Client: The target is a YceI family protein from Actinomycetota: MSIEAGTHKLGPSNGSLQVKTGKEGAAAKMGHNLVLGVNSWEATVEGGDSPSISLTADPESVEVISGEGGAKPLSDKDKGEIKKSITKKVLGGSQITFRSTSVEDNGAQMLAKGDLSIAGKSNSVSVPLSVSGGKISGSLSLSQKDFAIKQFSTMMGALKVSDQVEVVFEGQV
The starting nanobody is: DVQLQESGGGLVQAGGSLRLSCAASGSIDDFSLVGWWRQAPGKEREFVARIINGDDTKLADSVKGRFTISIDSAENTLALQMNRLKPEDTAVYYCFAFRFFEYWGQGTQVTVSS

Computed backbone of the complex, before any changes:
């Protein structure tokens, strides 16, 4: 329910940060649903009476963990090319950041509100959090359009990465 | 990096035949989909024919019965046999390949005179 008092440092050694992408369009069966991992990130979670959360992540540390679907499975070479496309064409060099403006218990779960910056654009978001057994976790559905990120499109528009992506976070507190 | 190069285009009289070929810099069998699209002046690029995983073939209704698509694995080429050509088949024909990213050839002109 509540976050234990004190400062909790989170990163890949005691947590995970993943992005899940979908596919859509007339040729969606040819595409893959991806799970991406973020391998370099740090979060600071302050517990107690005035809880707060901040996070930074290196967009260059995004890796393809897996891909489901498609007419052929992803190879390691495919994963490398996907990483290059994401880091060069989608995320750019801007650091990914989240800074909470409030973290409150709403009875059913905790809710972190704050500013999320991706690809140089910032938006206010609300992230439902679960805190149990020393673990903090959350997921957030994001619209790429809200961060001025164009949907990746191929096959003359018949296959696209879905605009909505899911960010999944967990860590030990 | 994948490169695709078309050949076999040209000028032909209506009722004639042409065979287009597309060479790939890597193995053509590594792609999940290979095919041909075409673009006439002032029109959008349109589907002509494709093969998925080497055995699932589809042709556009406008060319069915006249065109045949095939892979020659020994020559590492994708082919489009075009028979009974009509003036409306006049277009630039593009080789296309897909695995996770799409790749297009530069195109080859087919002109069918009446």
């Amino acid at each position: 329910m509540s976050i234990e008092a004190g400062t909790h440092k989170l990163g890949p050694s005691n947590g995970s940060l993943q992005v899940k992408t979908g596919k859509e369009g007339a040729a969606a069966k040819m595409g893959h649903n991806l799970v991406l991992g973020v391998n370099s990130w740090e979060a600071t979670v302050e517990g107690g009476d005035s809880p707060s959360i901040s996070l930074t992540a290196d967009p260059e540390s995004v890796e393809v963990i897996s891909g489901e679907g498609g007419a052929k499975p992803l190879s390691d070479k495919d994963k490398g090319e996907i990483k290059k496309s994401i880091t060069k064409k989608v995320l750019g060099g801007s650091q990914i950041t989240f800074r909470s403006t409030s973290v409150e218990d709403n009875g059913a779960q905790m809710l972190a509100k704050g500013d999320l910056s991706i690809a140089g654009k910032s938006n206010s978001v609300s992230v439902p959090l679960s805190v149990s057994g020393g673990k903090i976790s959350g997921s957030l559905s994001l619209s790429q359009k809200d961060f001025a990120i164009k949907q990746f499109s191929t096959m003359m528009g018949a296959l696209k990465v879905s605009d909505q992506v899911e960010v999944v976070f967990e860590g030990q507190v | 990096d994948v490169q695709l190069q078309e050949s076999g285009g040209g000028l032909v009289q209506a009722g004639g035949s042409l065979r287009l070929s597309c060479a790939a810099s890597g193995s053509i069998d590594d792609f999940s989909l290979v095919g041909w699209w075409r673009q006439a002046p002032g029109k959008e690029r349109e589907f002509v024919a494709r093969i998925i995983n080497g055995d699932d073939t589809k042709l556009a209704d406008s060319v069915k019965g006249r065109f045949t698509i095939s892979i020659d694995s020994a020559e590492n080429t994708l082919a489009l046999q075009m028979n009974r050509l009509k003036p409306e088949d006049t277009a630039v024909y593009y080789c296309f390949a897909f695995r996770f990213f799409e790749y297009w050839g530069q195109g080859t002109q087919v002109t069918v005179s009446s």

Consultant: Every structure and outcome here is a model's prediction, not an experimental finding.

Client: Numbering the nanobody sequentially, what does E to D at position 102, in CDR3, do to complex formation?

Consultant: Complex formation is predicted to be favoured. D102 gives up the glutamate's hydrogen bond to target T154, but still rests against that residue and bonds to the backbone of target M155. A shorter acidic side chain may fit this loop more comfortably. This design becomes the template.

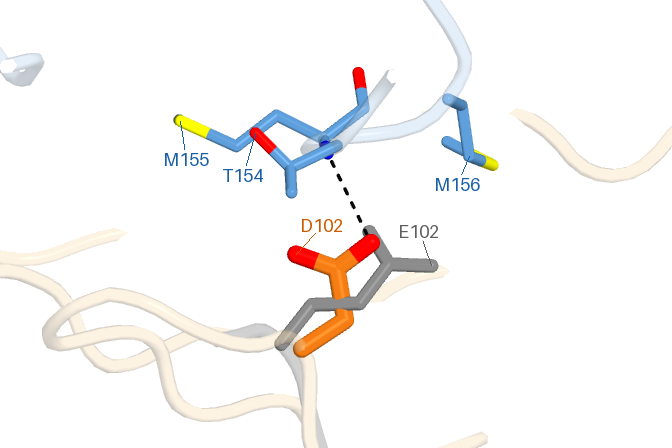
E to D at position 102, with the old side chain gray, the new one orange, and target T154, M155 and M156 blue. These views use one predicted model apiece and draw its polar contacts as dashes; a bond that most other predictions lack is treated as absent in the text.

Client: How does S to N at position 32, in CDR1, affect affinity?

Consultant: Predicted affinity decreases. Serine only grazes target M30, A71 and K72, while asparagine presses against them. Neighbouring contacts go, including binder L33's with target M30 and binder N53's hydrogen bond to the target A71 backbone, so the extra bulk may unsettle the fit. We keep serine.

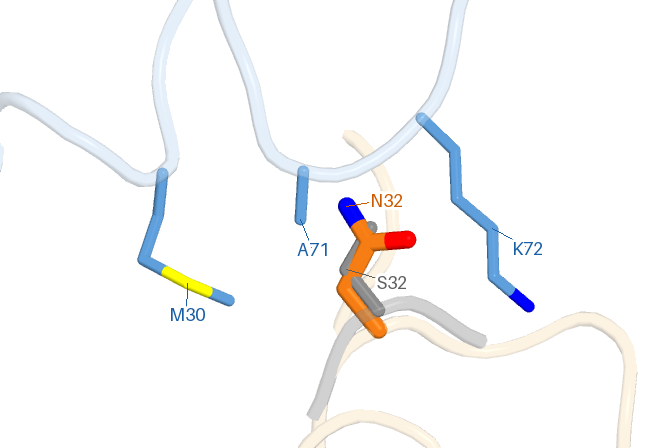
S to N at position 32, beside target M30, A71 and K72.

Client: Could F to R at position 101, in CDR3, boost binding?

Consultant: No, it is predicted to reduce binding sharply. Phenylalanine lies against E81, I82 and S85 on a target helix and F152 on a target loop. Arginine retains only F152, which suggests that a flexible, charged chain cannot replace the ring between them. The template stands.

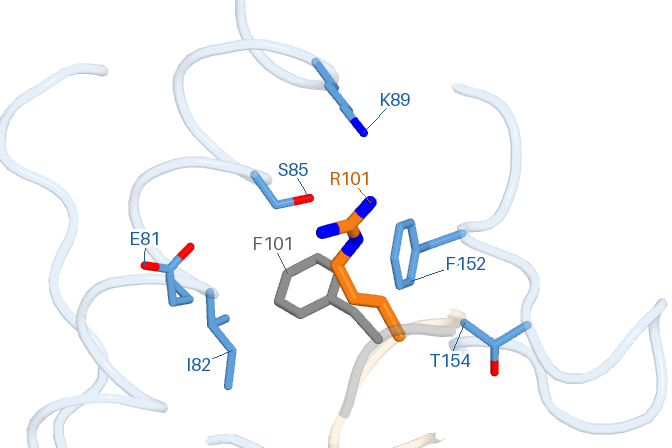
F to R at position 101, with target E81, I82, S85, K89 and F152.

Client: Is binding preserved with F to Y at position 31, in CDR1?

Consultant: Yes, predicted binding is essentially preserved. Either ring merely brushes target K72, so the added hydroxyl probably has little to engage. The change is not carried forward.

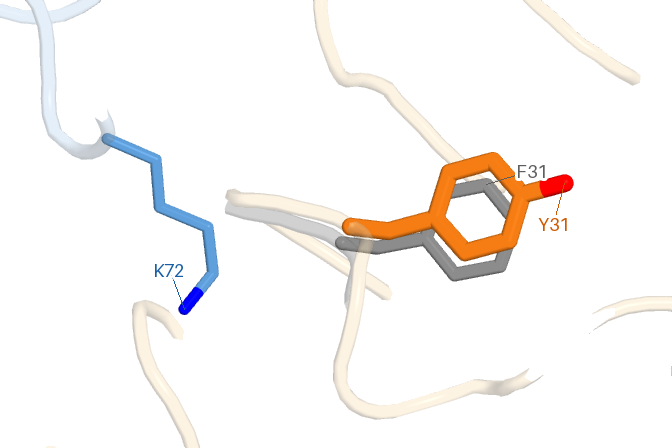
F to Y at position 31, near target K72.

Client: After I to Y at position 52, in CDR2, does the binder attach better?

Consultant: No, it is expected to attach about as before. Isoleucine touches target M30, and tyrosine also reaches target K29 and A71, but binder N53 loses its hydrogen bond to the A71 backbone. Gain and loss may cancel. Isoleucine stays.

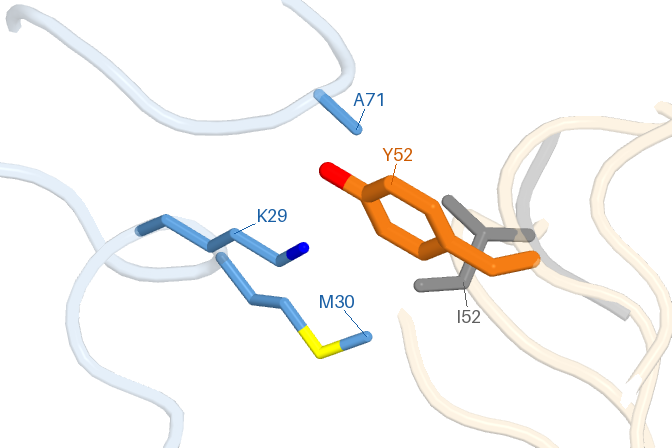
I to Y at position 52, with target K29, M30 and A71.

Client: What outcome do you expect for the complex from S to R at position 32?

Consultant: Its formation is predicted to be disfavoured. Unlike serine, arginine hydrogen bonds to the target backbone at K72 and P73. However, binder R99 loses its own hold on both, and binder N53 loses its bond to target A71. The two arginines may be competing for one stretch of loop. We retain serine.

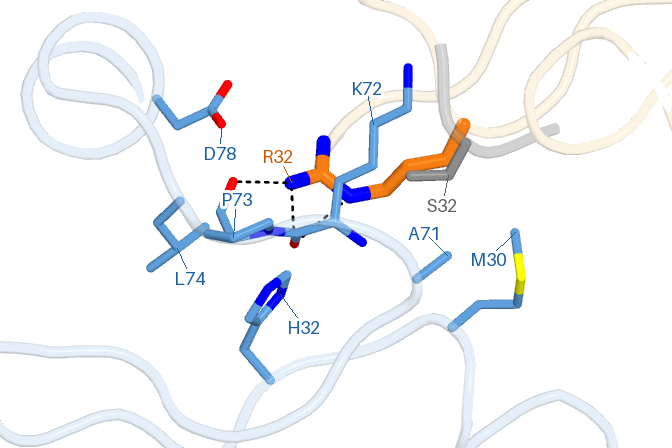
S to R at position 32, alongside target A71, K72 and P73.

Client: What is the effect on affinity of F to V at position 98, in CDR3?

Consultant: Computed affinity falls steeply. Phenylalanine nestles among target M30, T154, M155 and L159, a largely hydrophobic patch that valine is probably too small to cover. The variant has no reliably modelled placement on the target, so its contacts cannot confirm that. F98 remains.

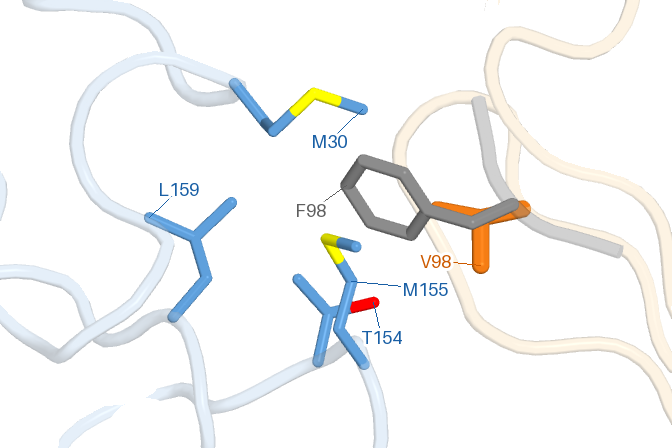
F to V at position 98, with target M30, T154, M155 and L159.

Client: Might R to K at position 99, in CDR3, strengthen binding?

Consultant: Yes, it is predicted to boost binding. Lysine keeps arginine's links to the target: the salt bridge with D78, the hydrogen bond to the P73 backbone and the packing against K72 and D78. The gains appear elsewhere, as binder F96 meets target M156, binder F100 meets target L34, and binder D102 bonds to the M156 backbone. Lysine's smaller tip may let CDR3 settle more snugly. The template now carries K99 and D102.

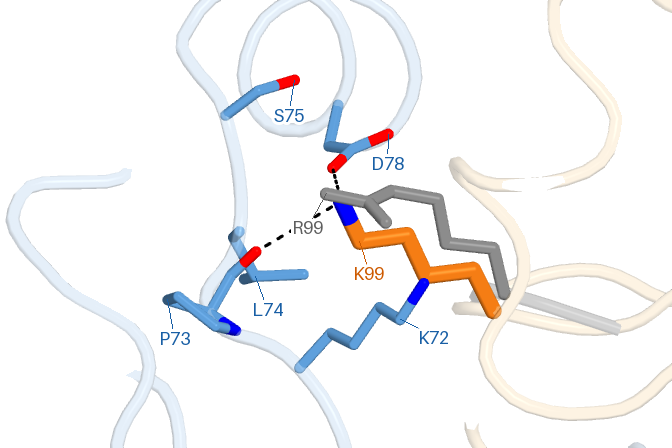
R to K at position 99, beside target K72, P73 and D78.

Client: Does binding hold up with D to I at position 102?

Consultant: No, predicted binding is greatly reduced. Isoleucine's side chain cannot make aspartate's hydrogen bonds to the backbone of target M155 and M156, and it scarcely reaches target T154. Binder F96 and W104 also lose their methionine contacts, suggesting that aspartate holds this loop against them. We keep D102.

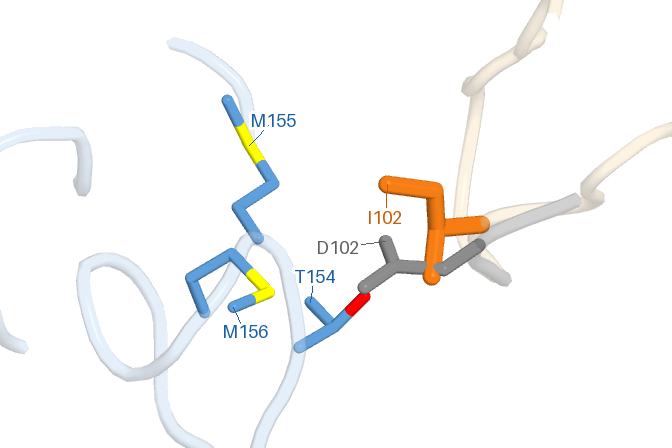
D to I at position 102, with target T154, M155 and M156.

Client: Does the binder attach better after F to L at position 101?

Consultant: No, it is modelled to attach far less well. Leucine still meets target E81, S85 and F152 but misses I82, and binder D102 loses its bond to target M156. Hydrophobicity alone seems insufficient here. The template is unchanged.

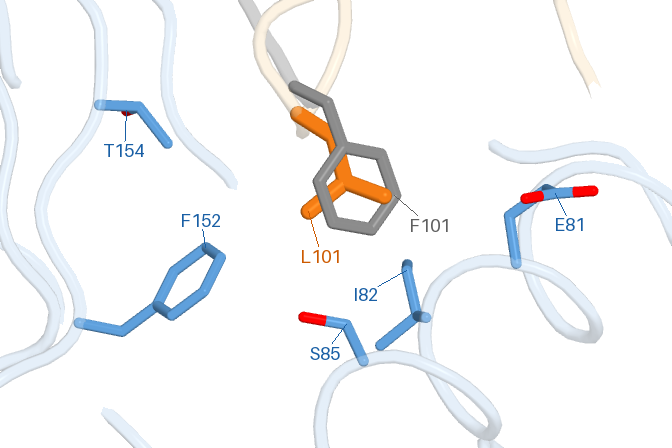
F to L at position 101, among target E81, I82, S85 and F152.

Client: How does complex formation respond to F to S at position 101?

Consultant: It is predicted to be strongly disfavoured. Serine loses the ring's contacts with the target helix and only skims target F152 and T154, probably leaving a gap. Binder K99 also loses its bond to the target P73 backbone. Phenylalanine stays.

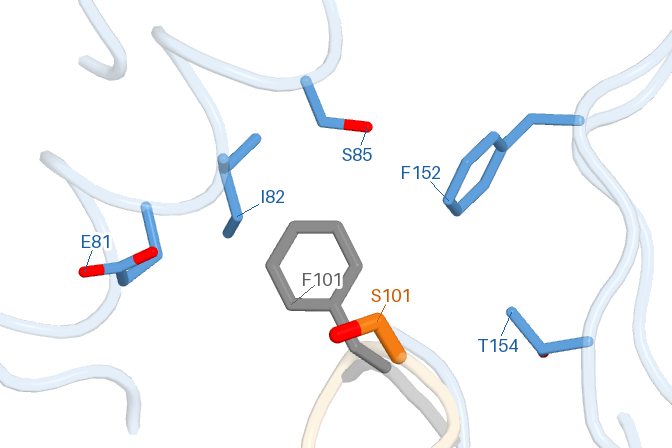
F to S at position 101, with target I82, F152 and T154.

Client: How would you rate the effect on affinity of F to V at position 100, in CDR3?

Consultant: This step has no discernible effect on predicted affinity. Phenylalanine touches target L34, L74, I82 and F152, whereas valine touches target D78 and I82. The contacts do not explain why losing so much packing costs so little. The template keeps F100.

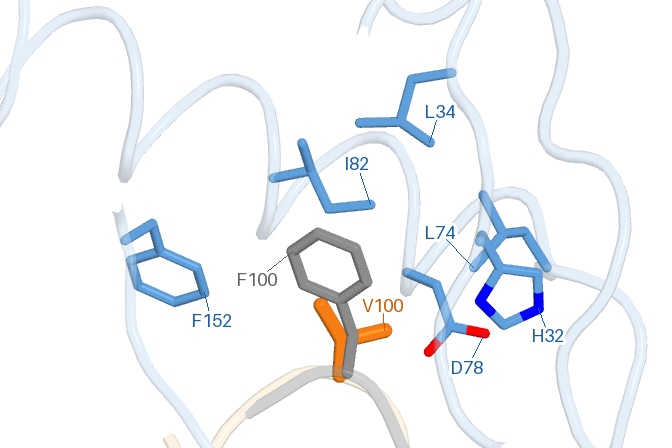
F to V at position 100, among target L34, L74, D78, I82 and F152.

Client: Could D to T at position 102 improve binding?

Consultant: No, binding is expected to drop substantially. Threonine hydrogen bonds to target T154 and the M155 backbone, but lacks aspartate's bond to the target M156 backbone, and binder F96 parts from both methionines. A hydroxyl apparently cannot hold the loop as the carboxylate does. Aspartate remains.

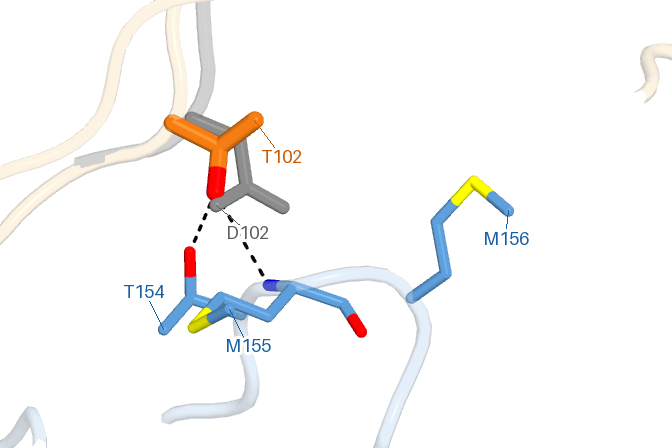
D to T at position 102, beside target T154, M155 and M156.

Client: Is binding maintained with F to M at position 101?

Consultant: No, computed binding is much weaker. Methionine loses target I82 and makes only glancing contact with the ring's other partners. Its flexible chain probably cannot supply the same broad, flat surface. The change is dropped.

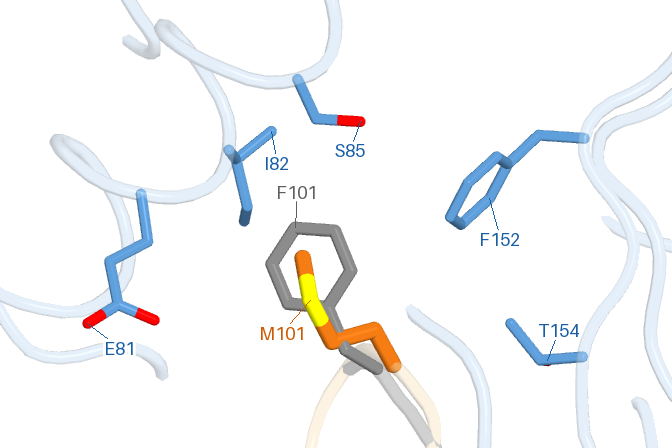
F to M at position 101, with target E81, I82, S85 and F152.

Client: With F to Y at position 101, does the binder attach better than the template?

Consultant: No, it is predicted to attach less well, though the loss is milder than with the other replacements here. Tyrosine keeps target E81 and F152 and adds a hydrogen bond to the E81 backbone, but loses target I82 and S85. Accommodating the hydroxyl may shift the ring. We keep F101.

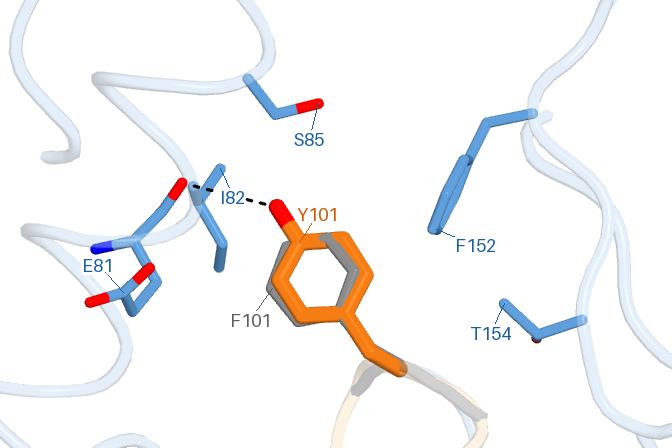
F to Y at position 101, alongside target E81, I82, S85 and F152.

Client: Which design is best overall?

Consultant: The one combining E to D at position 102 with R to K at position 99. It is predicted to bind far better than the starting nanobody, with a confidently modelled interface.
Its sequence is: DVQLQESGGGLVQAGGSLRLSCAASGSIDDFSLVGWWRQAPGKEREFVARIINGDDTKLADSVKGRFTISIDSAENTLALQMNRLKPEDTAVYYCFAFKFFDYWGQGTQVTVSS

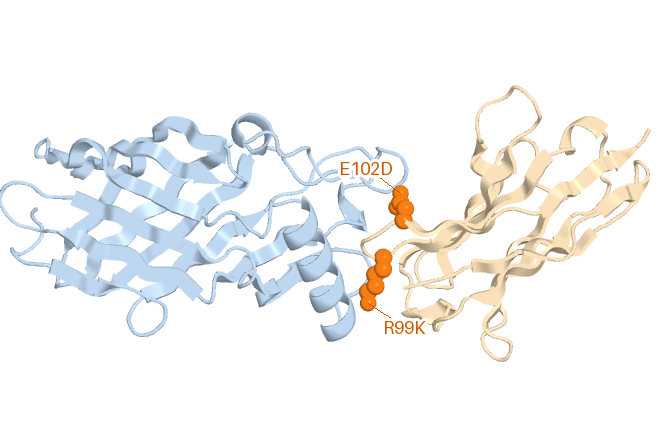
The whole complex, with the target pale blue, the binder pale orange, and binder K99 and D102 as orange spheres.

Client: What does this target want from a binder?

Consultant: The predictions favour an interface carried by CDR3. They call for phenylalanine at binder position 98 against the target's methionine-rich patch, and another at 101 between the target helix and F152. At 99 they prefer lysine to arginine for pairing with target D78. At 102 they prefer aspartate, which bonds to the backbone of target M155 and M156 while binder F96 and W104 lie against that loop.

They argue against shrinking 98 to valine, putting isoleucine or threonine at 102, enlarging 32 to asparagine or arginine, or replacing F101, even with tyrosine. Tyrosine at 31 or 52 and valine at 100 are tolerated, but bring no predicted gain.